Point mutations in a nanobody modelled against a Sphingobacterium DUF7674 family protein

The target was a DUF7674 family protein from Sphingobacterium.

Target sequence: MKEEFLDEDYRDSITFQMGRFKRFIQQAIAKNDLNAFDVMVDFLTKNLPLVDKRVQNAVYLSFLGKLDFSENPDLKKRLGQHLGEAYTDIENYNNSPRNNRGTE

Starting nanobody, numbered sequentially along the chain: QVQLVESGGGLVQAGGSLRLSCAASGFTSNSYDSYWYRQAPGKEREWVAAIKSDGGSTEYADSVKGRFTISRDNAKNTVYLQMNSLKPEDTAVYYCYVTRSRGYWGQGTQVTVSA

The two are predicted to dock like this:
């Protein structure tokens, strides 16, 4: 019983908080819950500058870039300037026009 | 190019005041969100205050509410942190952080509060 708490206490504080907020943001998008979505955006905006760039890139690629906005696309506009541009860059990469460039 | 120049740090007695400045160049201050962070010796850097690009929305960490005020002068392209009722626990390097298309850090300015 204490072993599970000890693992959570010292290894997972950042991971646990990101997992909880990942659920929040997916639910907020599906429900169009502006307040919950904005809380998560605010948390990422304040805390991402504080982690090393490898962790930043993992959050961008494995979390932010995997968000599904199809049910409420206007929520992309609420990501703020920094996260919104990062999301757009990932979206453009995934739609790789390089694979569709013709030879001319 | 974006450049951030922080100033206003120094040594001050507990109960005193300092005003930090973060002068930005390379874009207008009303087009980006601005933040102050601080890092005390042996501690992780922590968020202190934010002012959004709209010029009106501000937010503060609980430890500084009521003592610190963030503001912006768009004509000077400068963000300020007015720090009042300073405590020894406010001793830290203070960093300006601004974000628009990407985030930029200043080099930091030392604030030392003596008992």
């Amino acid at each position: 019983m204490k072993e599970e708490f000890l693992d959570e206490d010292y290894r997972d504080s950042i991971t646990f908080q990101m997992g909880r907020f990942k659920r929040f943001i997916q639910q907020a998008i599906a429900k169009n819950d502006l307040n919950a979505f904005d809380v998560m955006v605010d948390f990422l905006t304040k805390n991402l500058p504080l982690v090393d760039k490898r962790v930043q890139n993992a959050v961008y690629l494995s979390f932010l870039g995997k968000l599904d906005f199809s049910e409420n696309p206007d929520l992309k506009k609420r990501l703020g300037q920094h996260l919104g541009e990062a999301y757009t860059d990932i979206e453009n990469y995934n739609n790789s026009p390089r694979n569709n460039r013709g030879t001319e | 190019q974006v450049q951030l120049v922080e100033s206003g740090g120094g040594l001050v007695q507990a109960g005193g005041s300092l005003r930090l400045s973060c002068a930005a160049s390379g874009f207008t201050s009303n087009s980006y969100d601005s933040y102050w962070y601080r890092q005390a010796p042996g501690k992780e850097r922590e968020w202190v205050a934010a002012i959004k690009s709209d010029g009106g929305s501000t937010e503060y960490a609980d430890s500084v509410k009521g003592r610190f005020t963030i503001s912006r002068d768009n004509a000077k392209n400068t963000v300020y942190l007015q720090m009042n009722s300073l405590k020894p626990e406010d001793t830290a390097v203070y960093y300006c952080y601004v974000t628009r298309s990407r985030g930029y850090w200043g080099q930091g300015t030392q604030v030392t509060v003596s008992a």

All structures and outcomes were computed rather than measured, with each mutation judged by the score of its predicted interface.

1. The first step made Y97->W in the binder's CDR3. The variant was far superior by the score and became the baseline. The starting nanobody could not be placed reliably on the target, whereas the variant adopted a defined pose with W97 against target P49 and H82. The larger indole ring probably offered a better surface for the proline and histidine rings to rest on.

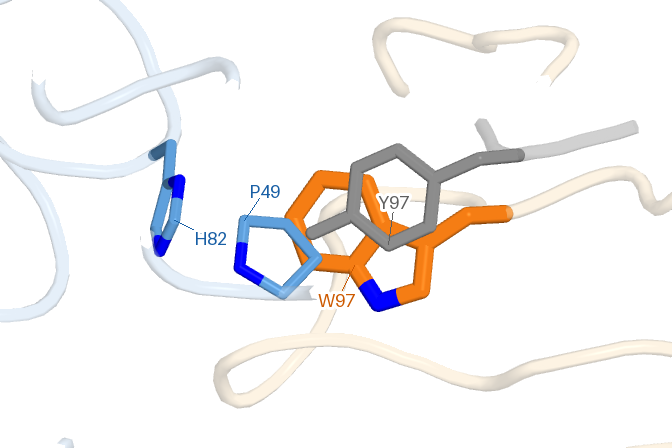
Y97->W beside target P49 and H82, with the old side chain in gray, the new one in orange and target residues in blue. The close-ups each come from a single predicted structure, whose polar contacts are dashed; some don't hold up in repeat predictions, and the text doesn't count them.

2. Y35->W, in CDR1, was far inferior to the baseline by the score and was discarded. Y35 had rested against target T45, but with tryptophan there the complex had no dependable predicted arrangement. The site may have lacked room for a double ring.

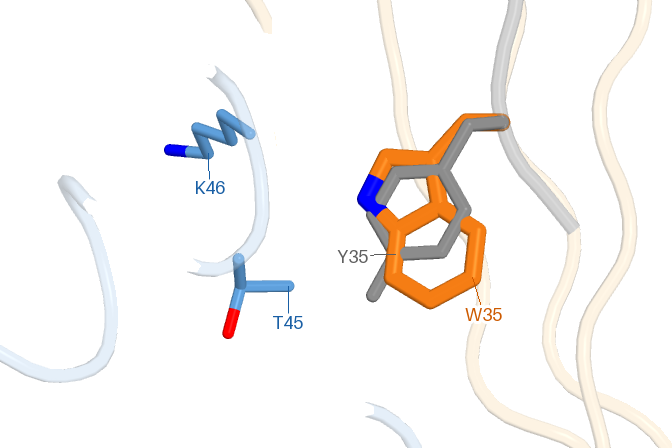
Y35->W near target T45 and K46, with the variant laid onto the earlier design's pose.

3. At the same position, Y35->L gave an inferior score, and tyrosine stayed. Leucine only grazed target T45 and K46, where tyrosine had packed against T45. The binder also lost the hydrogen bond from T99 to target Q81 and the salt bridge from R102 to target D89. A shorter, branched side chain apparently filled the site less well, with effects that reached CDR3.

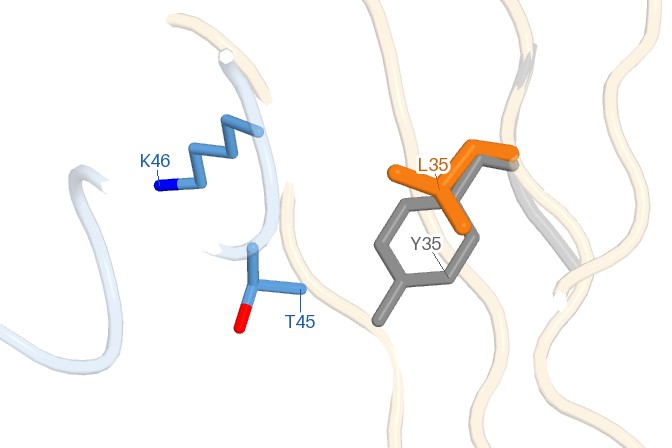
Y35->L with target T45 and K46.

4. The CDR1 mutation Y32->R left the score about level and was not kept. Y32 had made only slight contact with target Q81, while arginine packed against it and formed a salt bridge with target E85. Meanwhile, binder R102 gained a hydrogen bond to target N57 but lost its salt bridge with target D89. The gains and the loss may have cancelled out.

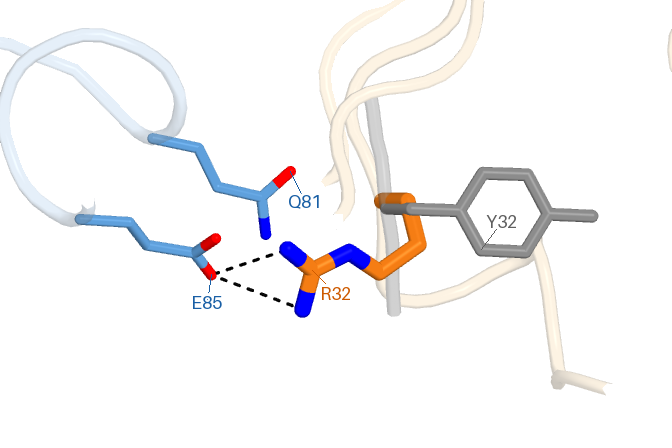
Y32->R with target Q81 and E85.

5. With T99->N in CDR3, the design was far inferior by the score, and the baseline stood. Threonine had hydrogen-bonded to target Q81 and packed against both Q81 and H82. The asparagine variant could not be positioned with confidence. Asparagine can also form hydrogen bonds, so the loss of threonine's nonpolar surface was a plausible cause.

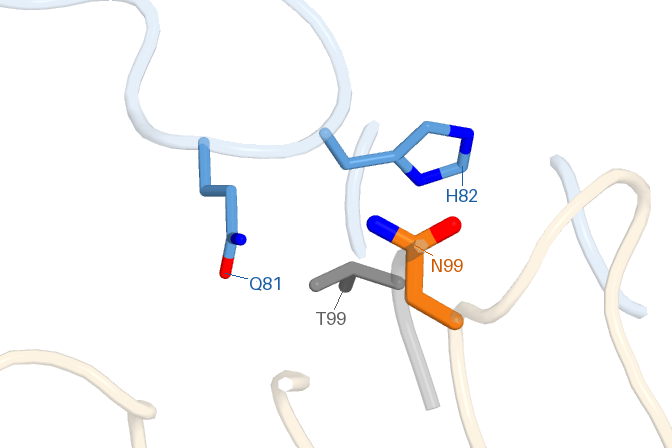
T99->N with target Q81 and H82.

6. This step tested W97->F in CDR3, which scored as far inferior and was dropped. Tryptophan had lain against target P49 and H82, but phenylalanine yielded no trustworthy pose. An aromatic ring alone seemed insufficient here, which pointed to the size or shape of the indole.

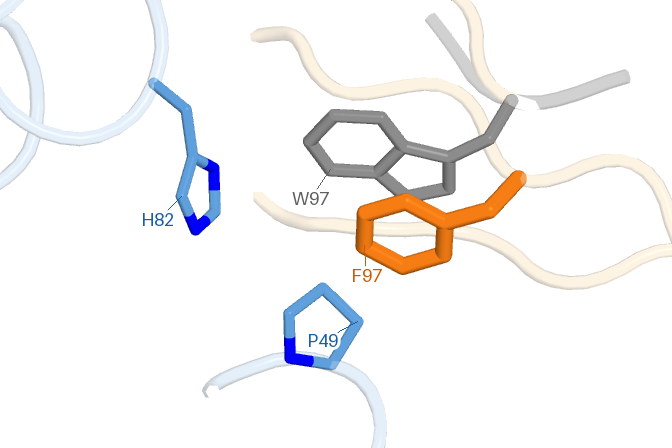
W97->F with target P49 and H82.

7. Y35->R, in CDR1, was far inferior by the score and was not adopted. Tyrosine's packing on target T45 gave way to an uncertain placement of the whole nanobody. Together with the tryptophan and leucine results, this suggested that the site suited a flat ring of tyrosine's size better than a bulkier, aliphatic or charged side chain.

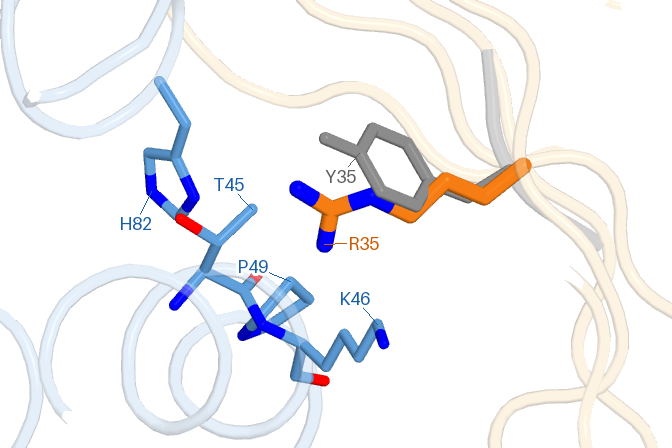
Y35->R laid onto the earlier design's pose, with target T45, K46, P49 and H82.

8. The CDR3 mutation T99->W proved superior by the score and joined W97 in the baseline. Threonine's contacts had been confined to target Q81 and H82. Tryptophan packed against target Y60, H82, E85 and A86, made a backbone hydrogen bond to Q81 and hydrogen-bonded to E85. This broader coverage of the helical surface apparently outweighed the loss of binder S31's backbone hydrogen bond to target Q81 and binder R102's salt bridge with target D89.

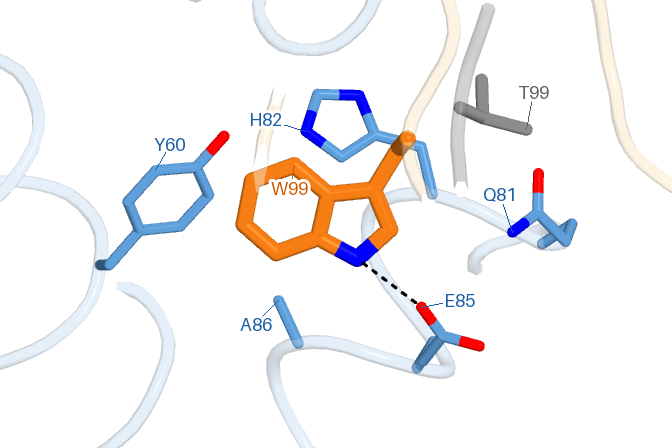
T99->W with target Y60, Q81, H82, E85 and A86.

9. W97->Y restored the original CDR3 residue alongside W99. By the score it was inferior, so W97 was retained. Tyrosine still packed against target P49 but no longer against H82, suggesting that tryptophan's advantage lay in spanning both. Unlike the starting design, this variant had a defined pose, presumably supported by W99.

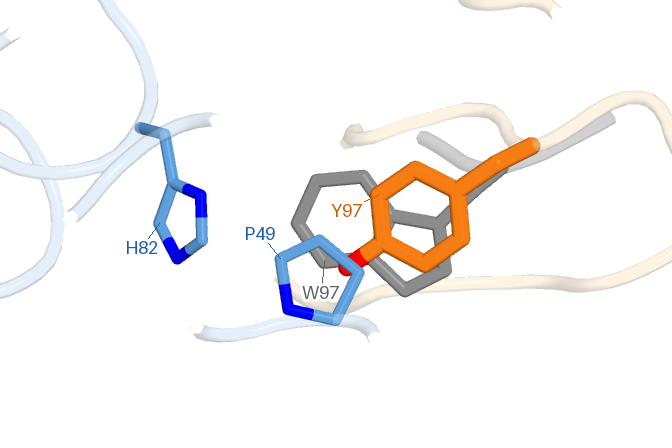
W97->Y with target P49 and H82.

10. The score was essentially unchanged by S31->N in CDR1, and serine remained. S31 had no persistent contact with the target in this baseline, and asparagine merely brushed target Q81. Binder W99 lost its hydrogen bond to target E85, which hinted that this bond was not the main source of that tryptophan's benefit.

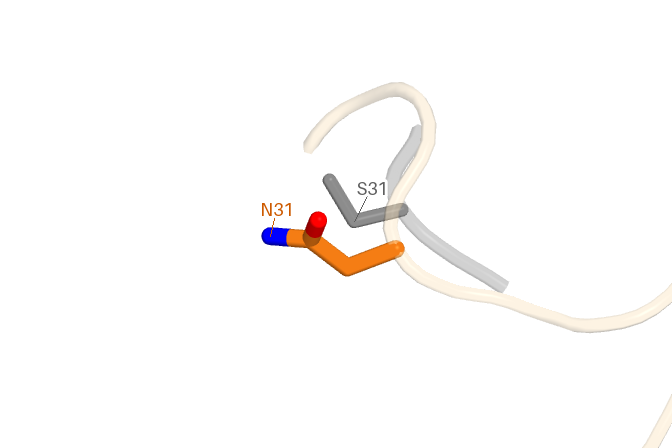
S31->N, with no target residue close enough to be drawn.

11. In CDR2, K52->Y produced a far inferior score and was rejected. The lysine had made no lasting contact with the target, yet the tyrosine variant lacked a reliable pose. The contacts did not explain this result.

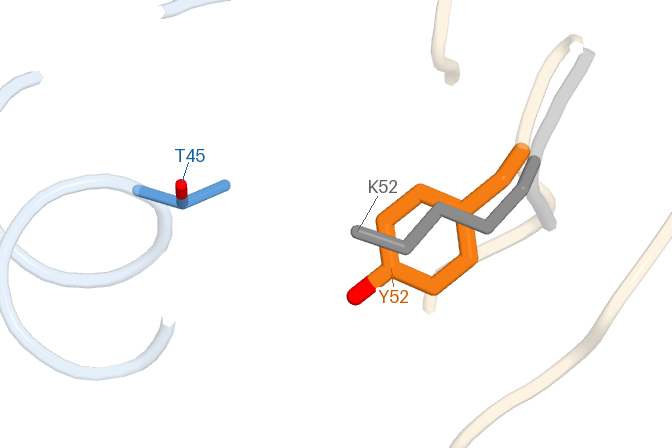
K52->Y near target T45, with the variant superimposed on the earlier design's pose.

12. The neighbouring CDR2 mutation S53->L was on a par with the baseline by the score and was not carried forward. Leucine packed against target Q81, which serine had only skimmed. Adding nonpolar surface against this polar side chain seemed to offer little, much as closer contact with Q81 had brought no net gain in step 4.

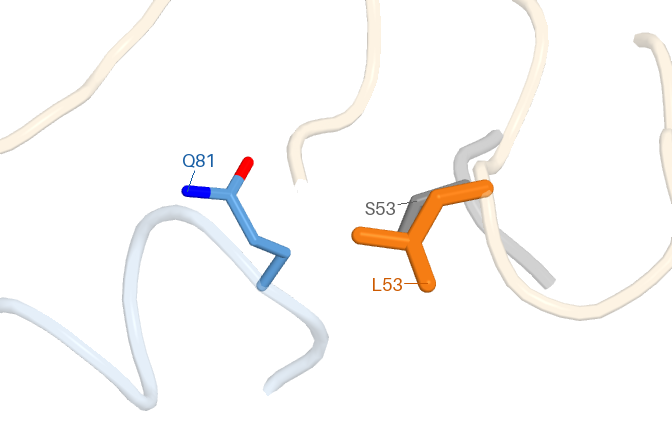
S53->L with target Q81.

13. S101->Y, in CDR3, was inferior by the score and was set aside. S101 had formed a backbone hydrogen bond to target E85. Tyrosine lost that bond and made only glancing contact with target E85 and D89. The bulky ring may have shifted the loop's backbone without providing useful packing in return.

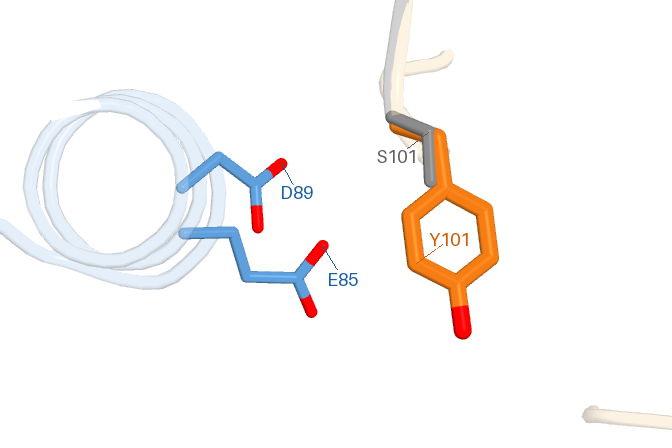
S101->Y with target E85 and D89.

14. Y32->F removed a hydroxyl group from CDR1. The result was inferior by the score, leaving the baseline as it was. Either ring touched target Q81 only lightly, but contacts moved elsewhere. Binder S31 gained a backbone hydrogen bond to target Q81, binder D33 bonded to the backbone of target H82, and binder S53 packed against Q81. Lost were the backbone hydrogen bonds from binder W99 and S101 to target Q81 and E85, respectively, and the packing of binder W105 on target L50. Contacts in and just after CDR3 thus appeared to be worth more than those gained in the other loops.

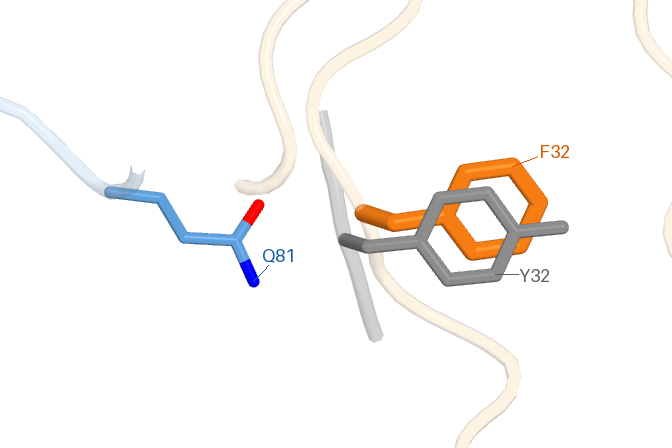
Y32->F with target Q81.

15. An inferior score followed D33->S in CDR1, and aspartate was kept. Both residues made the same backbone hydrogen bond to target Q81, so the contacts gave no reason for the difference. Aspartate's charge or its influence on the loop's shape may have mattered.

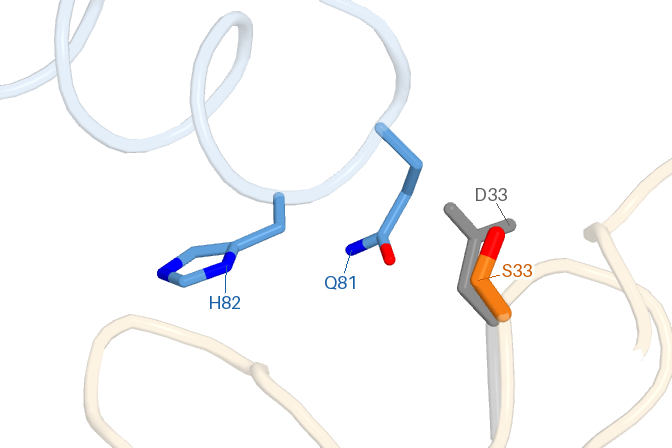
D33->S with target Q81 and H82.

16. S29->I, also in CDR1, made no appreciable difference to the score and was not retained. Neither serine nor isoleucine engaged the target consistently, as expected for a position outside the interface.

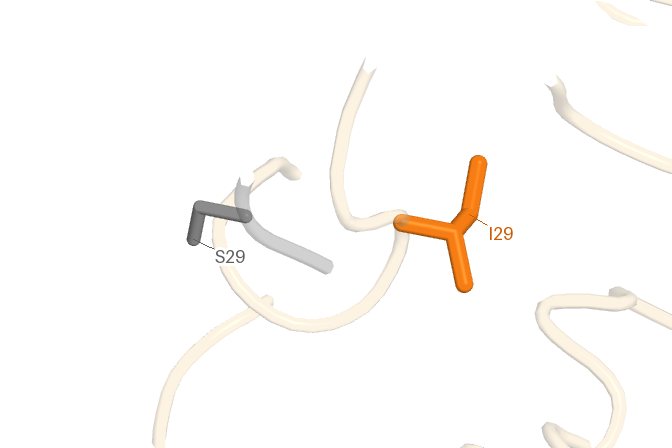
S29->I, with the old binder laid onto the new pose and no target residue near enough to be drawn.

17. The CDR3 variant W97->V was far inferior by the score and was discarded. Valine made no sustained contact with the target, whereas tryptophan had covered target P49 and H82. Binder W99 now packed against P49 but lost its backbone hydrogen bond to target Q81 and both its hydrogen bond and packing with target E85. Binder S31 gained a backbone hydrogen bond to Q81. The small side chain probably left a gap that drew W99 away from its earlier partners.

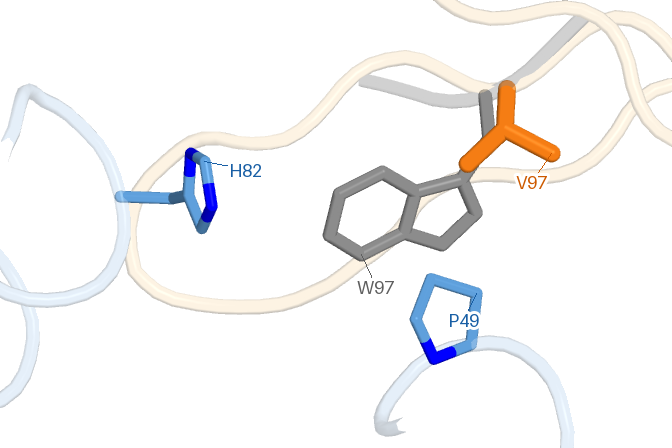
W97->V with target P49 and H82.

18. R100->M, in CDR3, scored as inferior, and arginine stayed. R100 had been in marginal contact with target E85, and methionine had no regular target partner. Binder W99 exchanged its packing on target Y60 and A86 for packing on Q81, and binder S101 lost its backbone hydrogen bond to target E85. Arginine may have helped to orient the loop, perhaps through attraction to this acidic part of the target.

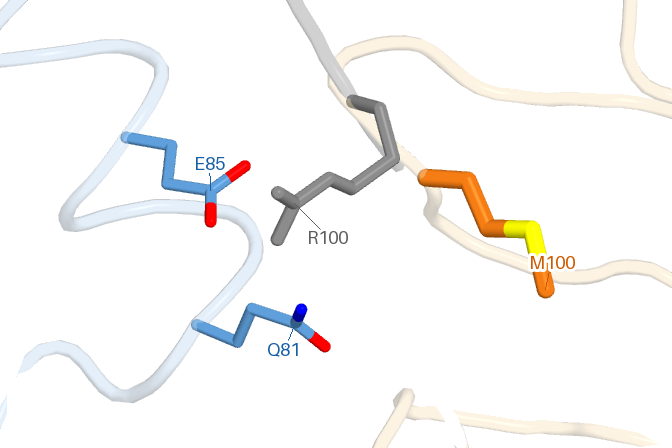
R100->M with target Q81 and E85.

The best design overall was the baseline established in step 8, carrying Y97->W and T99->W. It was far superior to the starting nanobody by the score, and its interface was predicted with confidence.

Final sequence: QVQLVESGGGLVQAGGSLRLSCAASGFTSNSYDSYWYRQAPGKEREWVAAIKSDGGSTEYADSVKGRFTISRDNAKNTVYLQMNSLKPEDTAVYYCWVWRSRGYWGQGTQVTVSA

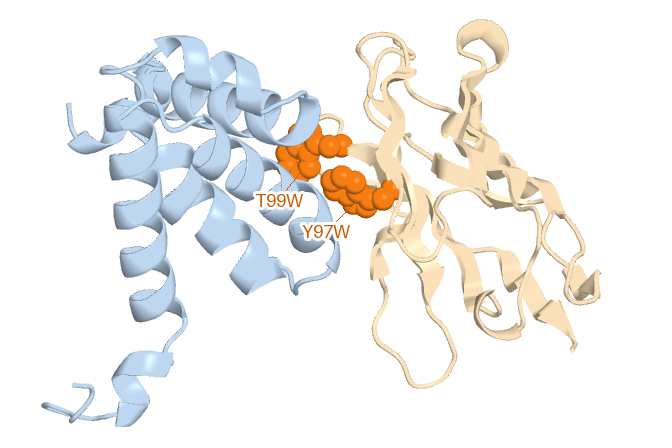
The whole final complex, with the target in pale blue, the binder in pale orange and the side chains from Y97->W and T99->W as orange spheres.

The predictions favored a binder that laid broad aromatic side chains across the target's helices, above all tryptophans at CDR3 positions 97 and 99. W97 spanned target P49 and H82, and tyrosine, phenylalanine and valine were all poorer there. W99 covered target Y60, H82, E85 and A86 and added hydrogen bonds to Q81 and E85. At binder position 35, against target T45, tyrosine was preferred to every replacement tried. Binder D33 and the small S101 supplied backbone hydrogen bonds to target Q81 and E85, respectively.

The rest of the modelled interface came from positions that were never mutated, so their preferences remained untested. In the binder's framework, Y37 packed against target K46, P49 and L50 and hydrogen-bonded to the K46 backbone. Framework R45 lay against target L50, W47 against target K46, and W105 against target P49 and L50. Binder E59, in CDR2, formed a salt bridge with target K46, although it also sat near the like charge of target D42.

The predictions disfavored smaller side chains at binder position 97, asparagine at 99 and a bulky ring at 101. They also favored keeping binder Y32, D33, K52 and R100 over phenylalanine, serine, tyrosine and methionine, respectively, even though those side chains made little direct contact. Extra contact with target Q81 from CDR1 or CDR2 brought no net benefit. The best predicted binding came from tryptophan packing on both sides of target H82, with Y35 and the surrounding backbone hydrogen bonds left intact.